Student: What is the target, and where does the binder sit on it?

Tutor: It is a KaiB domain-containing protein from Rhodospirillales. The site combines the exposed edge of a strand with neighboring loops and helices.

Student: The target sequence is: MLGRGRHRSLSPYGHIKLALFVDGGLLSTFVLKQVDDLKEEFDIQDDQLTTYNVRDDIEVAMEYNIIACPTLVRLDVRPPRFLIGELRNRAMVLAFLNINAADGKQG

The starting design, a 75-residue minibinder, is: SLIEEIYRLALRLYELEEAGRIEEAKEVFREIRRALKELAETPTPNGEYYLNSIDEDDYEDYGRFSADYLRRLRQ

Structure prediction before any mutation:
């Protein structure tokens, strides 16, 4: 099959790794839909995002100190970034996704 | 720590709801919301927190953890 060895790096977001932590509540249900929309808008592939239910995946939730659901975690940066709540605030979502390597502020 | 305070508040919220003390649970939810806003404004070595709006109307929609999960985090 032709098409191998080309342009996978053309997506600016191809290396992003995400974890979505949900709990079965109504707000978590809304975020599942919003994440589907996010994946389509930014060309996020299915293998770039794993969804965890905190009731079933307790050890993973503990590893990341998950304090509320829903929470979307960006795992491809250190320290991780955590977006708590719905994905309705577009400016916040863009900041969460687009903040790269800028170390402008340390506490 | 602020994260530890949020866990403690979340467990108390769960216990109040289980006991049917809903007005007290709503007050604890307001404390949780205030702590989450503070967390989003505070640089932490654990990570960088972005908080979407959590309104007081989100009380019924606010995600919760099981009491067992919360107790294990405190070990």
């Amino acid at each position: 099959m032709l098409g191998r060895g080309r342009h996978r790096s053309l997506s600016p977001y191809g290396h992003i790794k995400l974890a979505l932590f949900v709990d079965g509540g109504l707000l978590s249900t809304f975020v599942l839909k919003q994440v589907d929309d996010l994946k389509e808008e930014f060309d996020i592939q299915d293998d770039q995002l794993t969804t965890y239910n905190v009731r079933d995946d307790i050890e993973v939730a503990m590893e990341y100190n998950i304090i509320a659901c829903p929470t979307l975690v960006r795992l491809d940066v250190r320290p991780p970034r955590f977006l708590i709540g719905e994905l309705r605030n577009r400016a916040m979502v863009l900041a969460f996704l687009n903040i790269n390597a800028a170390d402008g502020k340390q506490g | 720590s602020l994260i530890e305070e949020i866990y403690r508040l979340a467990l108390r919220l769960y216990e109040l709801e289980e006991a049917g003390r809903i007005e007290e649970a709503k007050e604890v939810f307001r404390e949780i919301r205030r702590a989450l806003k503070e967390l989003a404004e505070t640089p932490t070595p654990n990570g960088e927190y972005y908080l979407n709006s959590i309104d007081e109307d989100d009380y019924e929609d606010y995600g919760r953890f099981s009491a067992d999960y919360l107790r294990r985090l405190r070990q």

How do they fit together?

Tutor: The binder's strand pairs with the target's around Phe82 and Ile84, while its helices gather around target Ile67. All structures and effects on binding here are computed, and none has been tested experimentally. Every change is to the binder, and each variant is compared with the running best.

Student: What happens with arginine in place of Gly63?

Tutor: It scores above the starting design and becomes the running best. Gly63, in the third helix, only grazes target Asp23 and Cys69, and arginine makes no lasting contact. Nearby, binder Asp61 gains hydrogen bonds to the backbone of target Leu26 and Leu27. Replacing a flexible glycine may steady the helix.

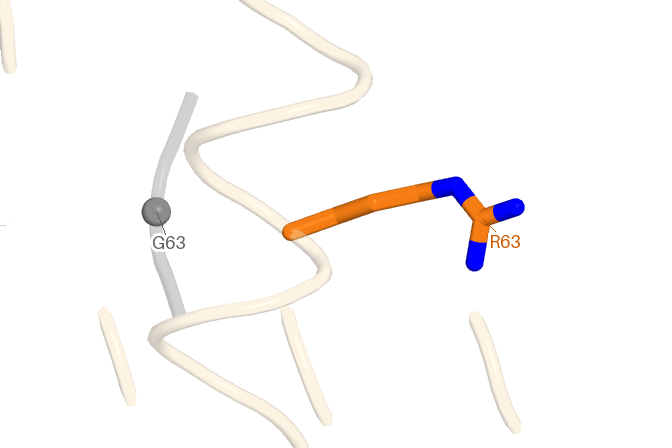
Arginine in place of Gly63, with the old side chain gray and the new one orange; target residues, blue in these close-ups, are too distant to appear. Throughout, dashed lines are the polar contacts of just the one model drawn; only those that persist from model to model count as bonds in the text.

Student: What about asparagine in place of Ile3, methionine in place of Tyr49 and serine in place of Asp61?

Tutor: Together they score far below the running best, with no reliable placement on the target. Ile3 had touched target Asn65, Tyr49 had covered target Phe82 and Ile84, and Asp61 had bonded to the target's backbone. Any of these could matter, and their effects cannot be separated.

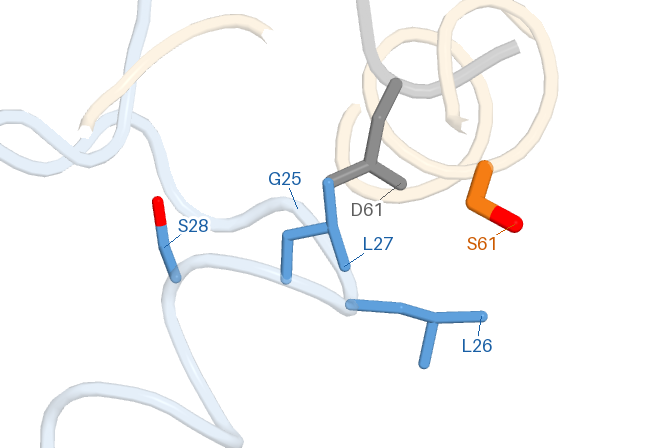
Serine in place of Asp61, beside target Gly25, Leu26, Leu27 and Ser28.

Student: And phenylalanine in place of Ile54?

Tutor: That scores below the running best. This loop position goes from brushing target Ile84 to packing against target Leu27, Ala68, Ile84 and Gly85. However, binder Glu48 loses its salt bridge to target Arg81 and its backbone bond to target Pro80. The ring may gain its contacts by displacing the strand.

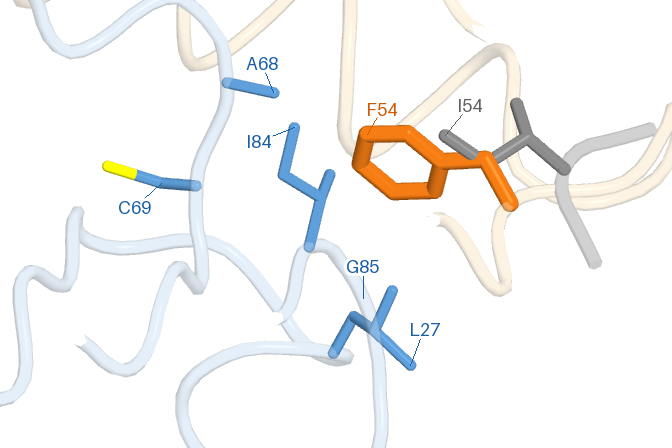
Phenylalanine in place of Ile54, with target Leu27, Ala68, Cys69, Ile84 and Gly85.

Student: How about lysine in place of Ile3, glutamate in place of Tyr7 and tyrosine in place of Glu48?

Tutor: The variant scores far below the running best, and its position on the target is uncertain. Ile3 and Tyr7, in the first helix, had packed against target Asn65 and Ile67, and Glu48 had paired with target Arg81. Charges beside a hydrophobic patch may be costly, but no single change can be blamed.

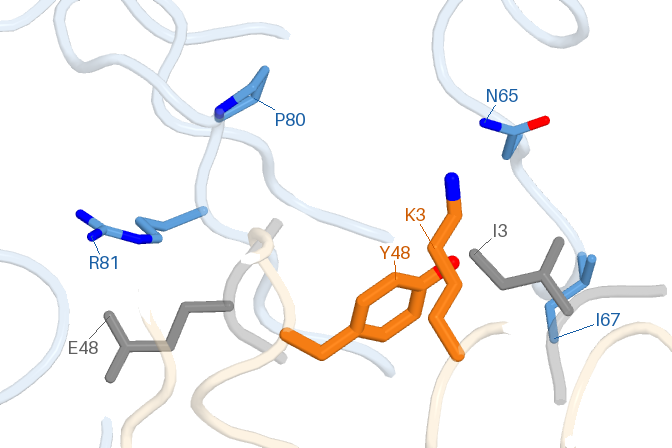
Tyrosine in place of Glu48 and lysine in place of Ile3, with target Asn65, Ile67, Pro80 and Arg81.

Student: What does leucine in place of Tyr62 do?

Tutor: It scores below the running best. From the third helix, tyrosine hydrogen-bonds to the backbone of target Ile67 and rests on target Ala68. Leucine keeps neither contact, probably because it is shorter and has no hydroxyl.

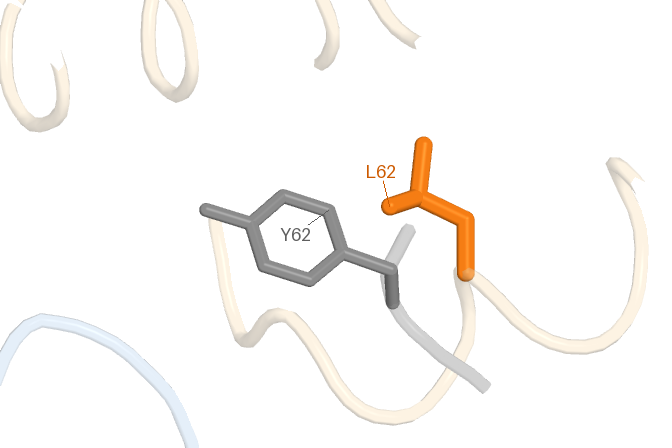
Leucine in place of Tyr62, with no target residue near enough to draw.

Student: And tyrosine in place of Asn46?

Tutor: This also scores below the running best. Asn46, in the loop before the strand, hydrogen-bonds to target Asn65. Tyrosine only skims that area, and binder Tyr50 loses contact with target Ala95 and Phe96. The bulky ring may shift how the strand sits.

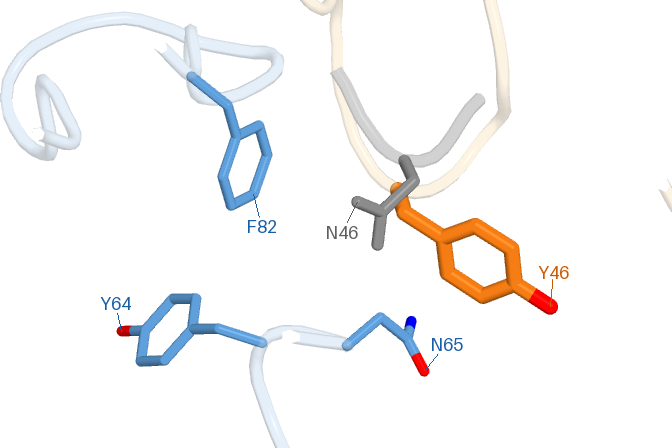
Tyrosine in place of Asn46, near target Tyr64, Asn65 and Phe82.

Student: What about tyrosine in place of Asp61?

Tutor: The result scores below the running best. Aspartate, in the third helix, nestles against target Gly25, Leu26 and Leu27, bonding to the backbone of both leucines. Tyrosine merely brushes Leu27. A small carboxylate can accept hydrogen bonds from backbone amides, which may be why it fits better.

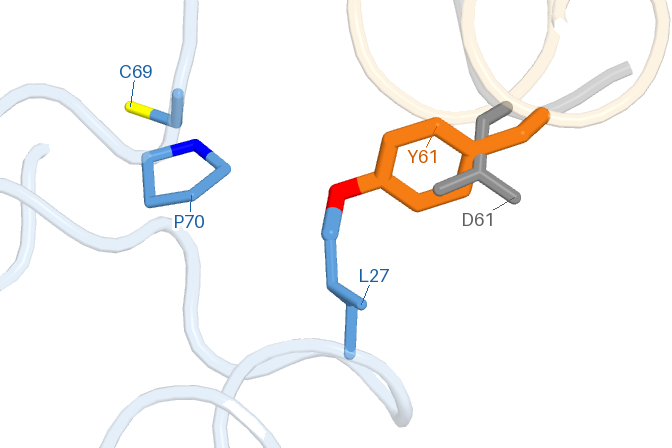
Tyrosine in place of Asp61, with target Leu27, Cys69 and Pro70.

Student: And tryptophan in place of Tyr62?

Tutor: It scores far below the running best, and no dependable complex emerges. Tryptophan is aromatic, but it is wider and carries its hydrogen-bond donor elsewhere. It probably cannot copy tyrosine's fit against target Ile67 and Ala68.

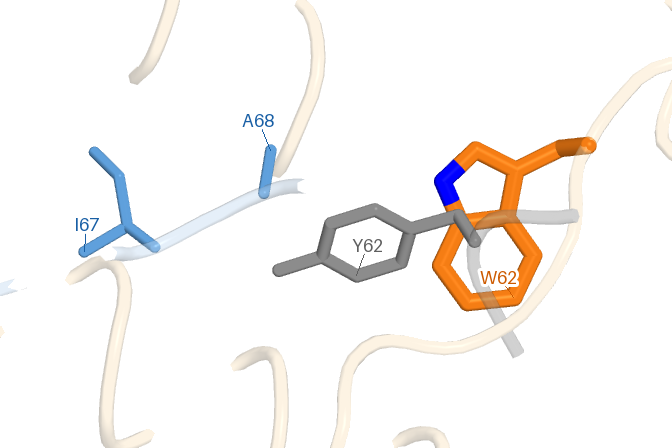
Tryptophan in place of Tyr62, beside target Ile67 and Ala68.

Student: What happens with valine in place of Glu48, phenylalanine in place of Tyr50 and glutamate in place of Asn52?

Tutor: This combination scores above the running best, and all three changes carry forward. They lie along the strand, whose backbone pairing survives. Valine gives up the salt bridge to target Arg81, but its branched shape suits a strand. Phenylalanine keeps tyrosine's packing on target Arg81, Leu83, Met92, Ala95 and Phe96. Glutamate extends hydrogen bonding from the backbone of target Glu86 to that of Leu87, Arg88 and Asn89, although binder Asp61 loses its bonds. No change can be credited alone.

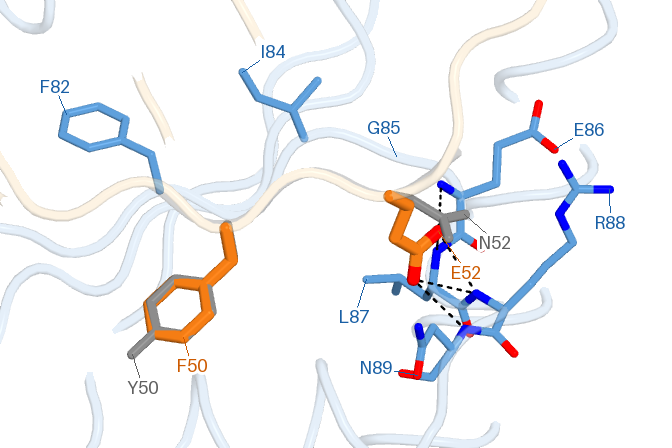
Phenylalanine in place of Tyr50 and glutamate in place of Asn52, with target Phe82 and Ile84 through Asn89.

Student: How about alanine in place of Tyr62?

Tutor: Alanine scores far below the running best. The contacts with target Ile67 and Ala68 vanish, leaving a faint touch on target Leu27. Since leucine and tryptophan also fare poorly, this spot seems to need tyrosine's particular shape and hydroxyl.

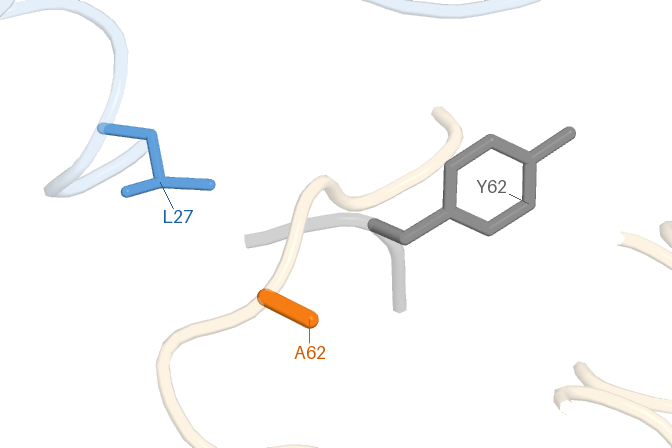
Alanine in place of Tyr62, near target Leu27.

Student: And glutamate in place of Tyr49?

Tutor: That scores far below the running best, with no trustworthy binding arrangement. Tyr49 reaches from the strand onto target Phe82. Glutamate would put a charge against a hydrophobic surface, a likely reason for the drop.

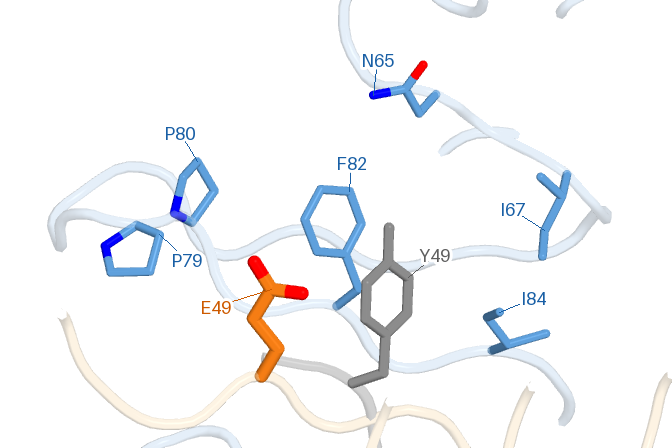
Glutamate in place of Tyr49, with target residues including Ile67, Phe82 and Ile84.

Student: What about tyrosine in place of Pro45?

Tutor: This variant scores far below the running best and cannot be placed with confidence. Pro45 scarcely meets target Pro79, so contacts explain little. Its rigidity may shape the loop leading into the strand.

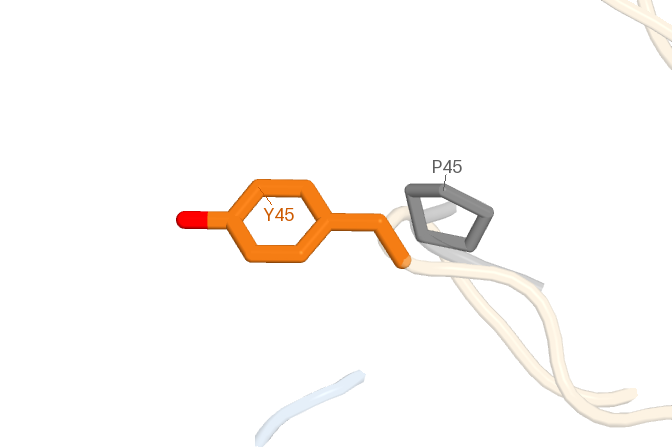
Tyrosine in place of Pro45, with no target residue close enough to show.

Student: And aspartate in place of Glu52?

Tutor: It scores about level with the running best, so glutamate stays. Aspartate keeps the strand pairing with target Ile84 and the bonds to the backbone of target Leu87, Arg88 and Asn89, dropping the one to Glu86. Either acid appears to suit this loop.

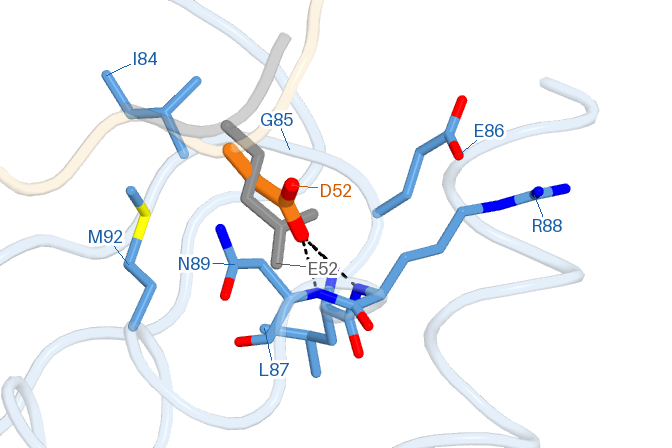
Aspartate in place of Glu52, with target Ile84 through Asn89 and Met92.

Student: What does glycine in place of Ser53 do?

Tutor: It scores above the running best and takes over. Neither residue makes steady target contact from this loop position. Next door, binder Glu52 gains a backbone-to-backbone bond with target Glu86 while losing some other contacts there, and binder Ile54 settles on target Ile84. Glycine's flexibility may let the strand pair a little further.

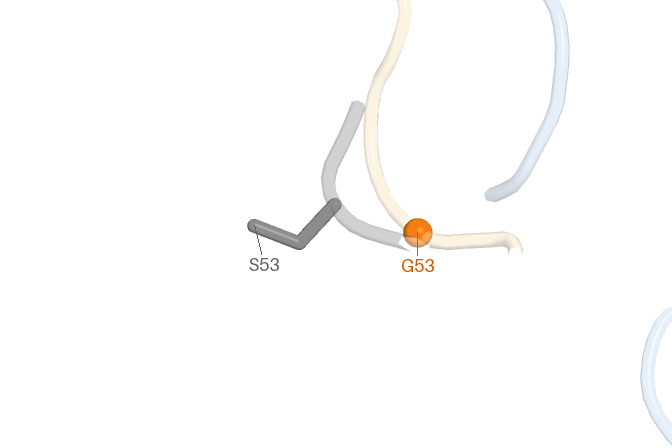
Glycine in place of Ser53, with no target residue within drawing range.

Student: And proline in place of Ala67?

Tutor: Proline scores far below the running best. Neither residue holds a contact with the target, but binder Asp58 and Asp61 lose packing on the target's Gly25 to Leu27 stretch. Proline lacks the backbone hydrogen a helix needs, so it probably distorts the third helix.

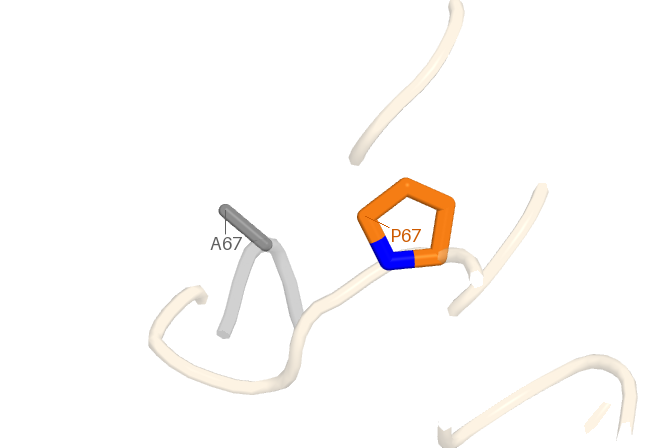
Proline in place of Ala67, with no target residue close by.

Student: How about lysine in place of Leu36?

Tutor: The variant scores far below the running best. Leu36, in the second helix, packs on target Ile67. Lysine still does, and adds a hydrogen bond to its backbone, but binder Phe50 loses target Met92 and Ala95. The new bond may not repay the cost of a charge in hydrophobic surroundings.

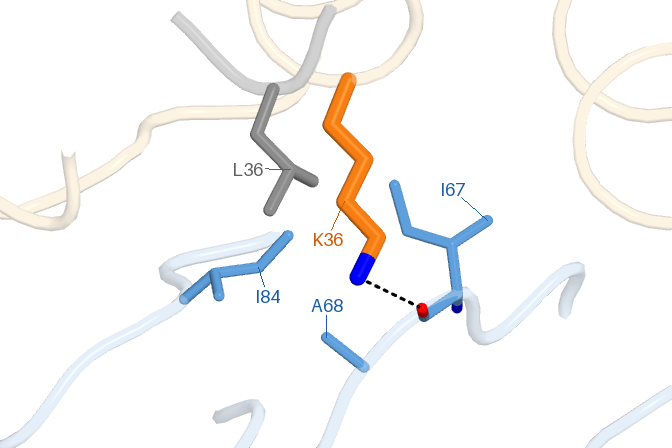
Lysine in place of Leu36, with target Ile67, Ala68 and Ile84.

Student: And aspartate in place of Asn46?

Tutor: It scores much the same as the running best and is not carried forward. The hydrogen bond to target Asn65 goes, leaving light touches on target Pro79, Pro80 and Phe82. That bond seems dispensable, so tyrosine's earlier cost more likely comes from its size.

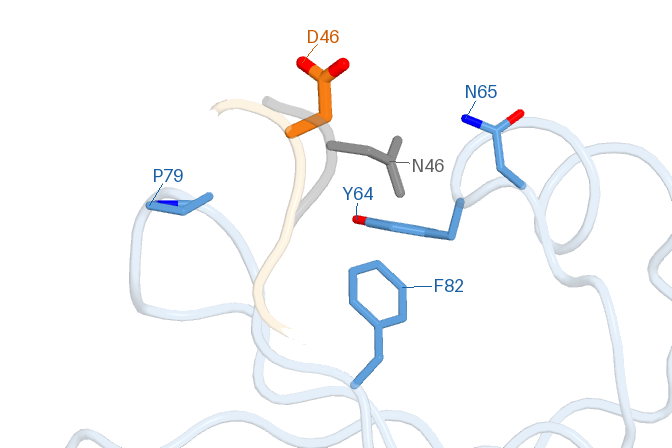
Aspartate in place of Asn46, with target Tyr64, Asn65, Pro79 and Phe82.

Student: What about lysine in place of Asp61?

Tutor: That scores far below the running best. In that design, aspartate again bonds to the backbone of target Leu26 and Leu27, whereas lysine only packs on Leu27. As with tyrosine, a longer side chain without a carboxylate seems a poor match, and the positive charge may add to the problem.

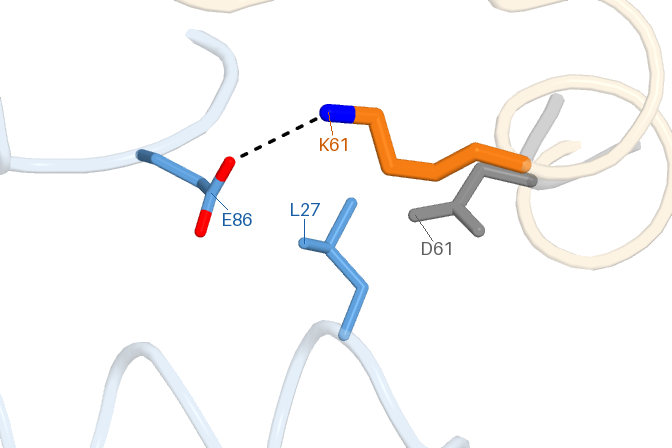
Lysine in place of Asp61, with target Leu27 and Glu86.

Student: And tryptophan in place of Leu39?

Tutor: It scores far below the running best. Leucine, in the second helix, hardly reaches target Ile67, while tryptophan packs against it. That contact does not explain the drop, though the large ring might crowd the binder's own core.

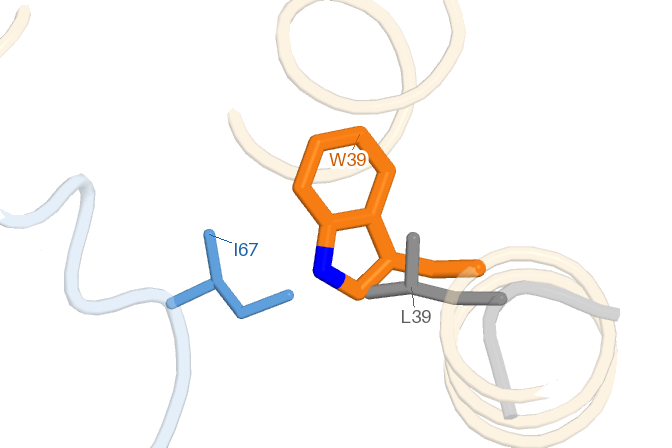
Tryptophan in place of Leu39, beside target Ile67.

Student: Which design comes out best overall?

Tutor: The one carrying Val48, Phe50, Glu52, Gly53 and Arg63. It scores far above the start, and its interface is predicted with confidence. Its sequence is: SLIEEIYRLALRLYELEEAGRIEEAKEVFREIRRALKELAETPTPNGVYFLEGIDEDDYEDYRRFSADYLRRLRQ

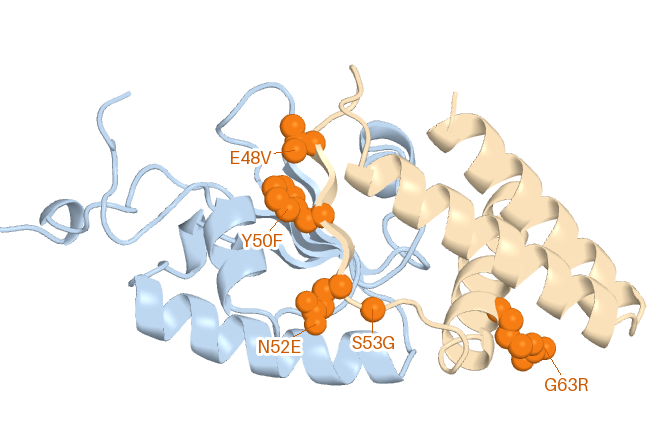
The final complex, with the target pale blue, the binder pale orange and side chains that differ from the start as orange spheres.

Student: So what does this target want from a binder?

Tutor: The predictions favor a strand whose backbone, at binder positions 48, 50 and 52, pairs with target Pro80, Phe82, Ile84 and Glu86. Along it, they favor Tyr49 over target Phe82 and Ile84, an aromatic ring at 50 against target Met92, Ala95 and Phe96, and either acid at 52.

Around target Ile67, they favor hydrophobic side chains such as binder Ile3, Ile6 and Leu36. The third helix should supply Asp61 for the backbone of target Leu26 and Leu27, and Tyr62 for that of target Ile67. Binder Phe65 and Tyr69 also cover the target's surface nearby, though no variant probes them. Positions without steady contact matter too, with Gly53 favored after the strand and Arg63 within the helix.

The predictions argue against charges at binder positions 36 and 49, large rings at 39, 45, 46 and 54, lysine or tyrosine at 61, replacing Tyr62, and proline in the third helix. An added contact seems worthwhile only if the rest of the binder can accommodate it.